# Substitutions in a minibinder against a Nocardioides DUF6318 protein

A helical tyrosine, with acidic residues nearby, marks the site addressed here on a DUF6318 domain-containing protein from Nocardioides.

Target sequence: MAQGLAAGLALTLSACGGDPEPRFEEEPSPPPSAVTSSAPAKEAWQEKSDDGAVAFVEHWIDEFNAMRATGDTEPLRALSDRSCESCTASIAYTKEIYSSGGELVTDGWELLQASAPADANSLAPVLGLRVRRSPQVLRESAEAQPQRFKGGDADYTAYLEWKSGGWIMTRLDLA

Starting minibinder, 63 residues: NPGAIQQGYDAGKRFLERRKRKKLPFTKEAVDSFLEKAVEEYPEFKNSIAYKIVKKLLESLIK

This is the structural model for those sequences.
């Protein structure tokens, strides 16, 4: 009996046992957890539309968080124009921290709100953002003293352009 | 005890953003004056990686 399929009914019985008690225990939040998995944002952020622009900002923030958590700057660099000085500074700073044996501990940024573009320029929208910045502990190098940032909510202005079949961040200002 | 390094870094980004918003040029005098004041206000910032990044960025914009 090389295969354990003799108990194959146990697999179907556990999946379709008719007594799915686990779902009832988590019923108060059945969709929010799945929605926060961000499964659909990947295709949405590639659309040339106002909704696509907002989805792009969400994606850019996800890559900003991933960069800060891992030190891998290339995904965010690919979404950021060379003219974006604040993008360039954040990328360079993160790269220097990780190459210096530093450490960045944070839950990152959460987008709380994105306003509709203030100007109806569909190729270069400008979005107002409200961002929750989690607390952070930063050591710039292996020898550095920790620096603590308590976080807080802040307003940003994001400038995007549609270039070569995709969105790119051209400017991100703290208001 | 918020870090003086973070405060210097944020001040640098605000300086850049304000000059861009007001369409003011990045002259050597303006950049040097800002960096001097930032280090004076936040002494730990001077020897930080953050300072190096901000200084290099601002100097690249001098016209």
């Amino acid at each position: 009996m090389a295969q354990g399929l003799a108990a194959g009914l146990a697999l179907t019985l556990s999946a379709c046992g008719g007594d799915p008690e686990p779902r009832f225990e988590e019923e108060p939040s059945p969709p929010p957890s799945a929605v926060t998995s961000s499964a659909p944002a990947k295709e949405a952020w590639q659309e040339k539309s106002d909704d696509g622009a907002v989805a792009f900002v969400e994606h850019w923030i996800d890559e900003f968080n991933a960069m800060r958590a891992t030190g891998d700057t290339e995904p965010l660099r690919a979404l950021s124009d060379r003219s974006c000085e604040s993008c360039t500074a954040s990328i360079a700073y993160t790269k220097e921290i990780y190459s210096s044996g530093g450490e960045l501990v944070t839950d990152g940024w959460e987008l709380l709100q994105a306003s509709a573009p203030a100007d109806a320029n569909s190729l270069a929208p400008v979005l107002g953002l409200r961002v929750r910045r989690s607390p952070q502990v930063l050591r710039e190098s292996a020898e550095a003293q920790p620096q603590r940032f308590k976080g807080g909510d802040a307003d940003y202005t994001a400038y995007l352009e549609w270039k070569s079949g995709g969105w790119i961040m051209t400017r991100l200002d703290l208001a | 005890n918020p870090g003086a390094i973070q405060q210097g870094y944020d001040a640098g980004k605000r300086f850049l953003e304000r000059r861009k918003r007001k369409k003011l040029p990045f002259t050597k005098e303006a950049v040097d004056s800002f960096l001097e004041k930032a280090v004076e206000e936040y002494p730990e910032f001077k020897n930080s990686i953050a300072y190096k990044i901000v200084k290099k960025l601002l100097e690249s914009l001098i016209k």

In the starting model, target Y93 met Y9 from binder helix 1 and I49, A50 and I53 from binder helix 4. Nothing was measured experimentally: structures were predicted, and each effect was judged from the computed interface. Each round modified the current lead, initially the starting design, and was compared with it.

## Round 1: A50N

A50N, in helix 4, gave a large predicted loss. The alanine had rested against target Y93 while its backbone hydrogen-bonded to target E140. The variant could not be placed reliably, plausibly because a larger, polar amide did not fit this close approach.

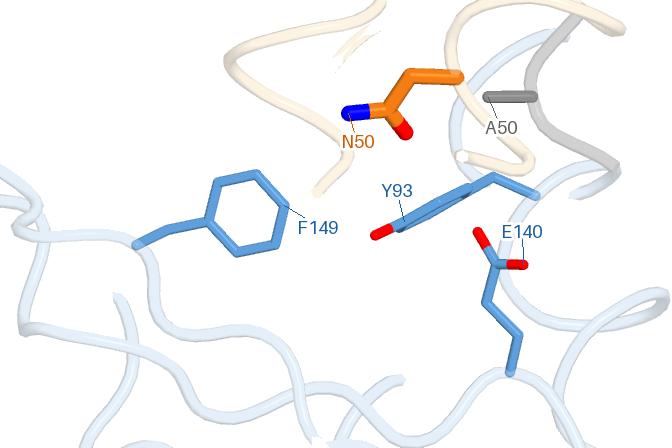
A50N beside target Y93, E140 and F149, with the old side chain gray, the new one orange and target residues blue. Dashes in these pictures mark polar contacts in a single prediction; the discussion ignores those that don't recur across predictions.

## Round 2: I5N/E44S

I5N/E44S was predicted to be severely damaging. Binder I5, in helix 1, had lain against target E140 and Q147, whereas E44, in helix 3, only grazed Q147. No dependable complex emerged. Loss of the isoleucine's nonpolar surface seemed the likelier cause, but the substitutions were not tested separately.

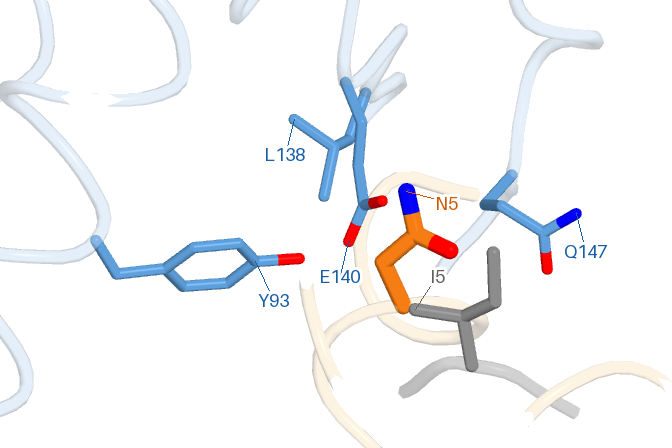
I5N with target Y93, L138, E140 and Q147.

## Round 3: E44L

E44L was predicted to be beneficial and gave the new lead. Leucine, like glutamate, made only marginal contact with target Q147, so local contacts did not explain the result. Elsewhere, binder D10 gained a salt bridge to target R133 and contact with L174, and binder R14 gained a hydrogen bond to the target A175 backbone.

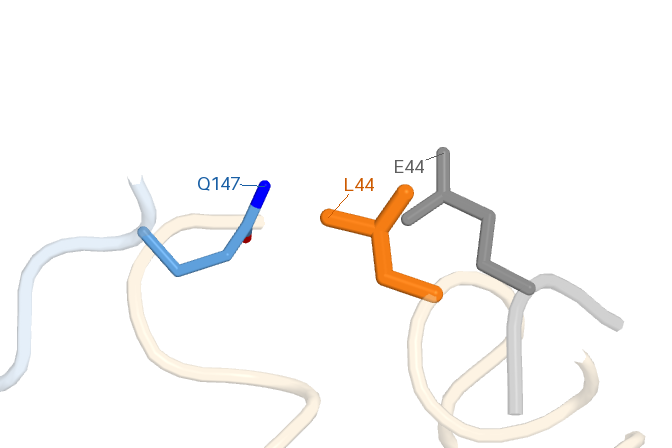
E44L next to target Q147.

## Round 4: E17Y/R21Y

A large predicted loss followed E17Y/R21Y in helix 1. Binder E17 had formed a salt bridge with target R171 while lying against the like-charged D173, and binder R21 had scarcely reached R171. The variant's position was uncertain. Either bulky ring, or the missing salt bridge, could have been responsible.

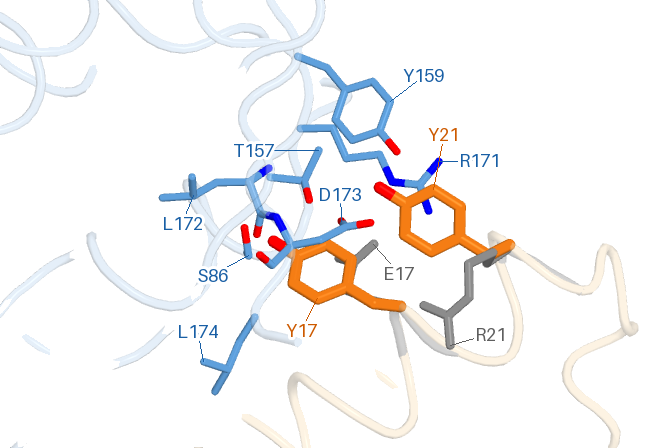
E17Y/R21Y with target residues including R171, L172, D173 and L174.

## Round 5: K13Y

K13Y, in helix 1, produced a large predicted gain and was carried forward. The lysine had hydrogen-bonded to target S90. Tyrosine instead bonded to the target S86 backbone and nestled against S86, A89 and L174, suggesting that a broad ring covered this partly nonpolar patch better than a flexible, charged chain.

Binder K20 and L61 also gained packing against target R171 and E85, respectively. The gain came despite losing the hydrogen bond from binder Y9 to the target S90 backbone and the salt bridge from binder E17 to target R171.

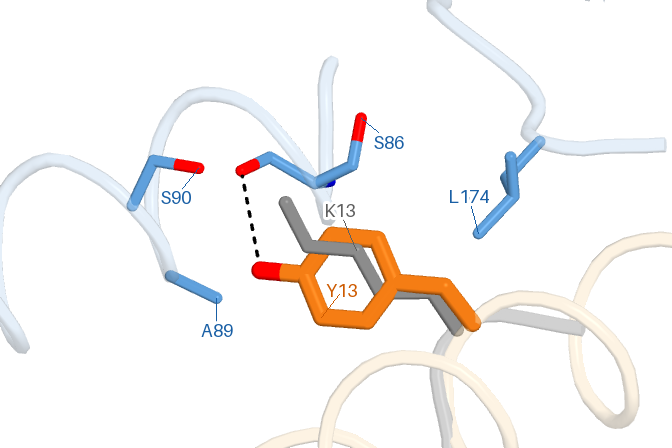
K13Y among target S86, A89, S90 and L174.

## Round 6: L44E

The reversion L44E was predicted to be neutral, and the current lead kept its leucine. Glutamate turned a glancing contact with target Q147 into a hydrogen bond, and the backbone of binder A4 also bonded to Q147. Such bonds may merely replace those made with water. Leucine's earlier advantage was no longer evident with binder Y13 present.

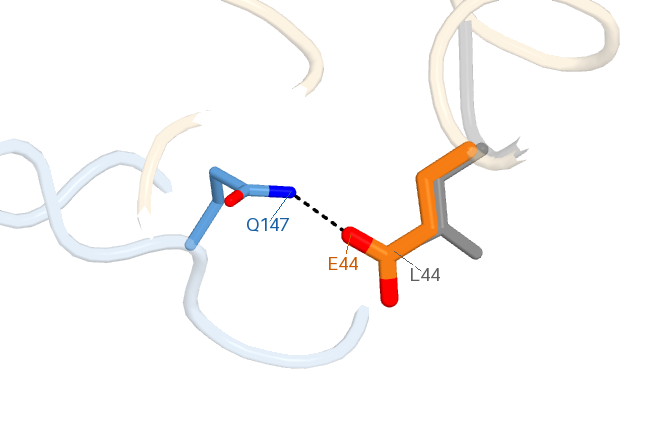
L44E alongside target Q147.

## Round 7: E17H

E17H was predicted to be deleterious. Histidine stayed against target D173 and replaced the close pairing of negative charges with a hydrogen bond. These apparently favorable contacts did not account for the loss, and removing the charge was evidently insufficient.

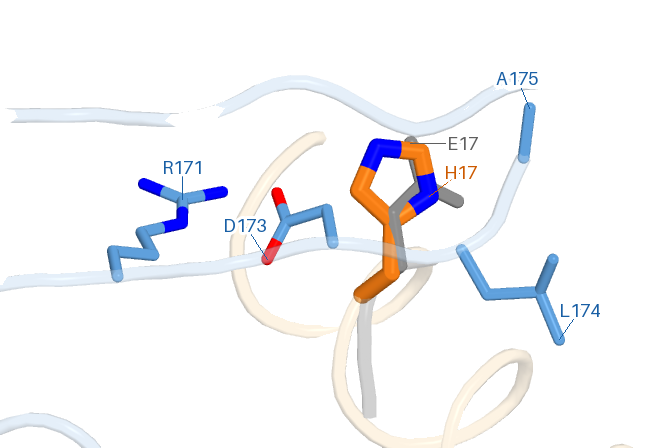
E17H near target R171, D173, L174 and A175.

## Round 8: R21W/I49K

R21W/I49K brought a large predicted loss. Binder R21 had been at the fringe of target R171, but I49 had fitted against target Y93, E96 and E140, with its backbone hydrogen-bonded to E140. No convincing complex was obtained. Lysine may have been a poor replacement for branched hydrocarbon despite the nearby acids, although the tryptophan could also have contributed.

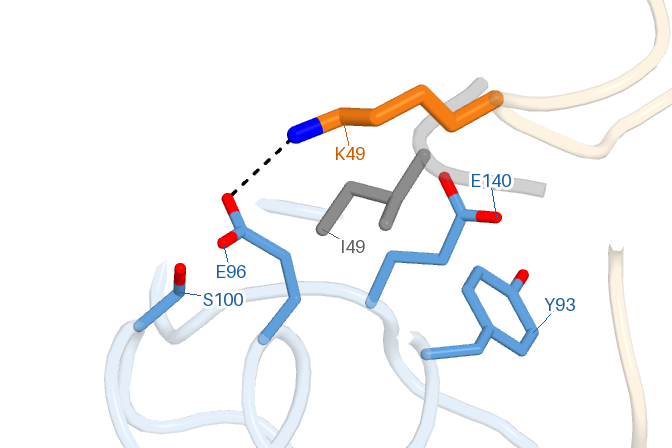
I49K with target Y93, E96, S100 and E140.

## Round 9: A50E

A50E was predicted to be strongly deleterious. Alanine's contact with target Y93 and backbone bond to E140 gave way to an ill-defined arrangement. Glutamate probably crowded the site, as inferred for asparagine, and its charge may also have repelled target E140.

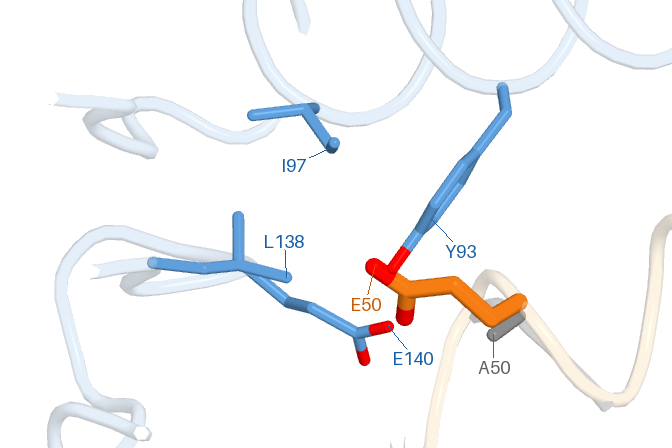
A50E amid target Y93, I97, L138 and E140.

## Round 10: R14Y/I49Y

For R14Y/I49Y, the predicted loss was large. Binder R14, in helix 1, had lain along target L174 and A175 and hydrogen-bonded to the A175 backbone, while binder I49 adjoined target Y93, E96 and E140. The variant had no trustworthy placement. A rigid ring may have fitted poorly at either position, and the effects could not be separated.

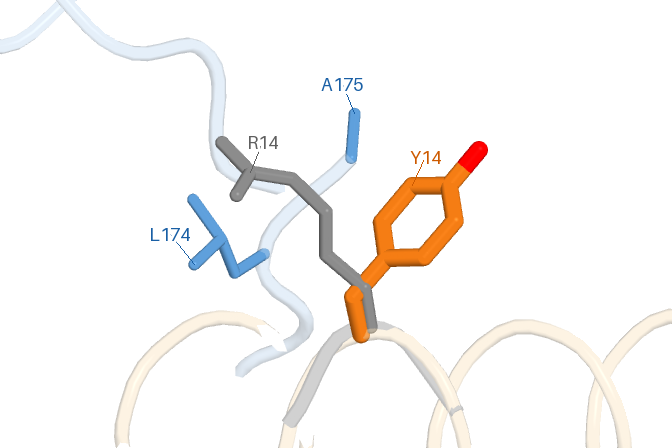
R14Y beside target L174 and A175.

## Round 11: N1M

N1M, at the binder's amino terminus, was predicted to be damaging. Asparagine had made no consistent contact with the target, and methionine only brushed target Q147. The contacts left this loss unexplained.

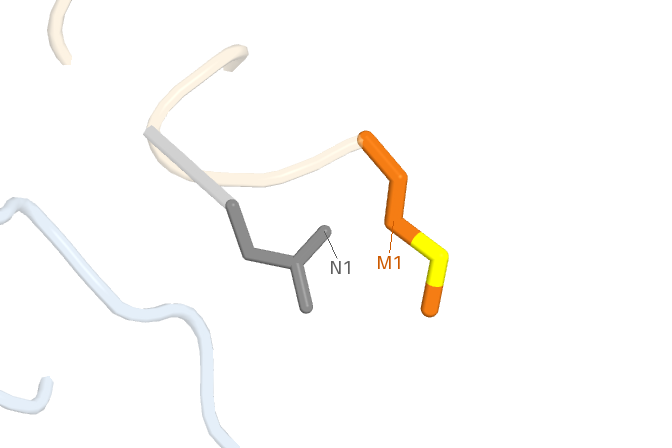
N1M, with no target residue near enough to be drawn.

## Round 12: A50S

A50S led to a large predicted loss. Serine added only a hydroxyl to the residue that had met target Y93 and E140, yet the binder could no longer be positioned with confidence. Together with the asparagine and glutamate variants, this suggested a need for a very small, nonpolar side chain.

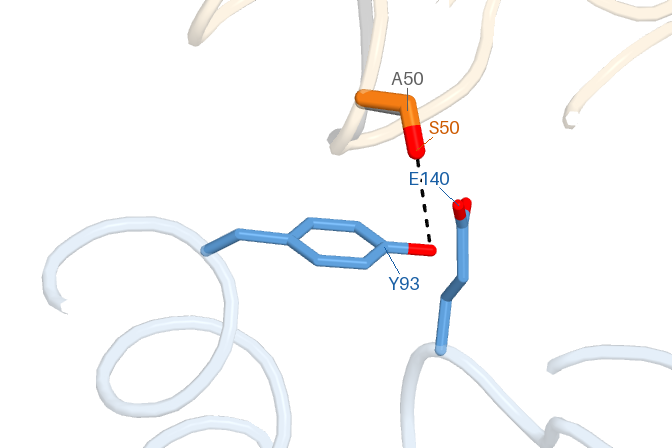
A50S next to target Y93 and E140.

## Round 13: R14P

R14P was predicted to be highly damaging. It removed the arginine that had engaged target L174 and A175, and no reliable complex resulted. Proline also lacks the backbone amide hydrogen that a helix relies on, so distortion of helix 1 may have mattered as much as the missing contacts.

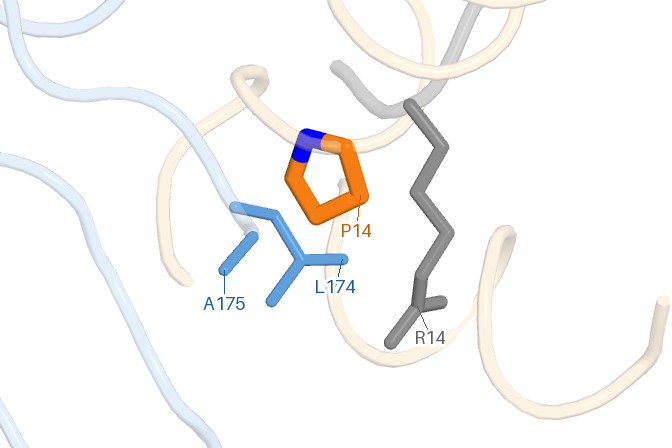
R14P with target L174 and A175.

## Round 14: E17S/L44E

E17S/L44E was predicted to be advantageous, and both substitutions entered the current lead. Serine kept contact with target D173 without the charge repulsion and hydrogen-bonded to the target L174 backbone. Binder E44 bonded to target Q147, which leucine had hardly reached. Binder Y9 regained its bond to the target S90 backbone, and binder Y13 added a hydrogen bond to target S86 and packing against Y156.

Because L44E alone had been neutral on the same lead, E17S probably supplied the gain. Given the histidine result, small size seemed to matter alongside the removal of charge.

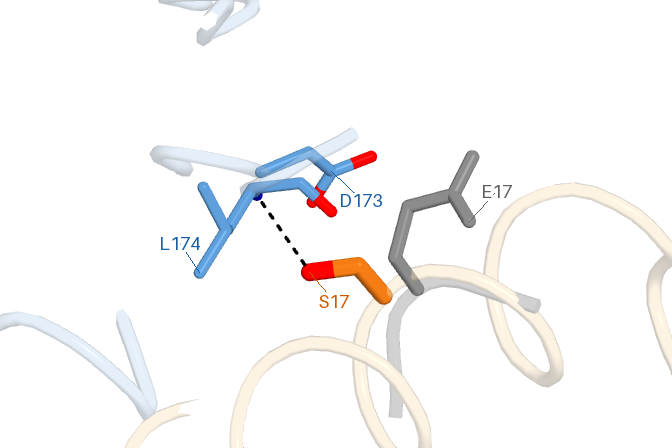
E17S beside target D173 and L174.

## Round 15: P2F

P2F, in the binder's amino-terminal loop, was predicted to be tolerated, with no clear change, and was not retained. Proline and phenylalanine both merely skimmed target R148, so the ring apparently found little to cover. Binder L16 gained contact with target E85 without evident benefit.

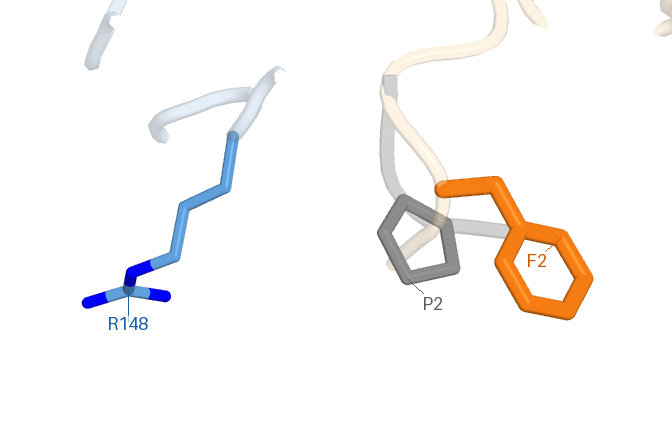
P2F near target R148.

## Round 16: Y13M

Y13M was predicted to be neutral, leaving tyrosine in the current lead. The tyrosine had contacted target S86, Y156, L172, D173 and L174, with hydrogen bonds to S86 and the L172 backbone. Methionine kept only the packing against S86 and L174, suggesting that uncharged bulk there mattered more than aromaticity or hydrogen bonding.

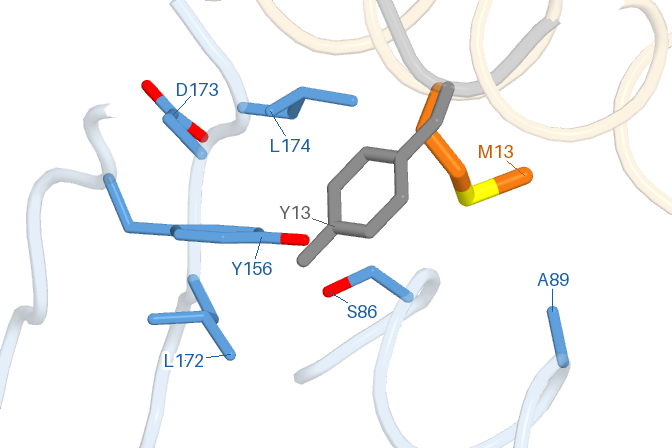
Y13M among target S86, A89, Y156, L172, D173 and L174.

## The K13Y/E17S design and what the target favors

The best design came from round 14 and represented a large predicted gain over the start, with a confidently modelled interface. Because position 44 had returned to glutamate, its net substitutions were K13Y/E17S.

Final sequence: NPGAIQQGYDAGYRFLSRRKRKKLPFTKEAVDSFLEKAVEEYPEFKNSIAYKIVKKLLESLIK

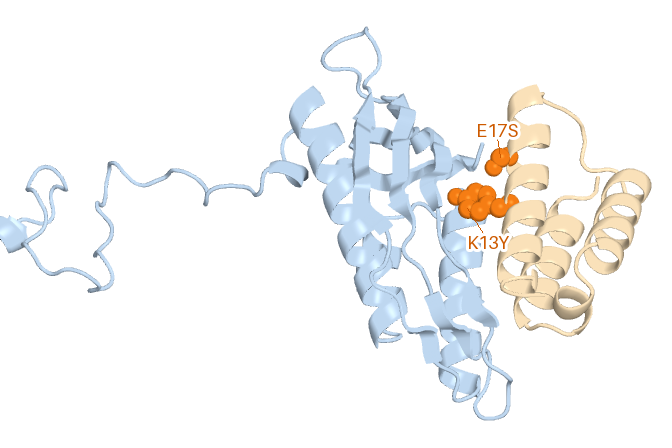
The whole final complex, with the target pale blue, the binder pale orange and the K13Y/E17S side chains as orange spheres.

The predictions favored an interface carried by binder helices 1 and 4. Binder Y9, I49, A50 and I53 supplied largely nonpolar surfaces around target Y93, with alanine preferred over every alternative tried at position 50. Position 13 favored a large, uncharged side chain, tyrosine or methionine, against target S86 and L174, and position 17 favored a small, polar serine beside target D173. Binder D10 and K20 formed salt bridges with target R133 and E85, respectively, though neither was varied. Positions 2 and 44 accepted the alternatives tried once Y13 was present.

The predictions argued against larger or polar residues at position 50, histidine at 17, proline at 14 and methionine at 1. They also supported keeping the nonpolar I5 and I49, although that evidence came only from paired substitutions.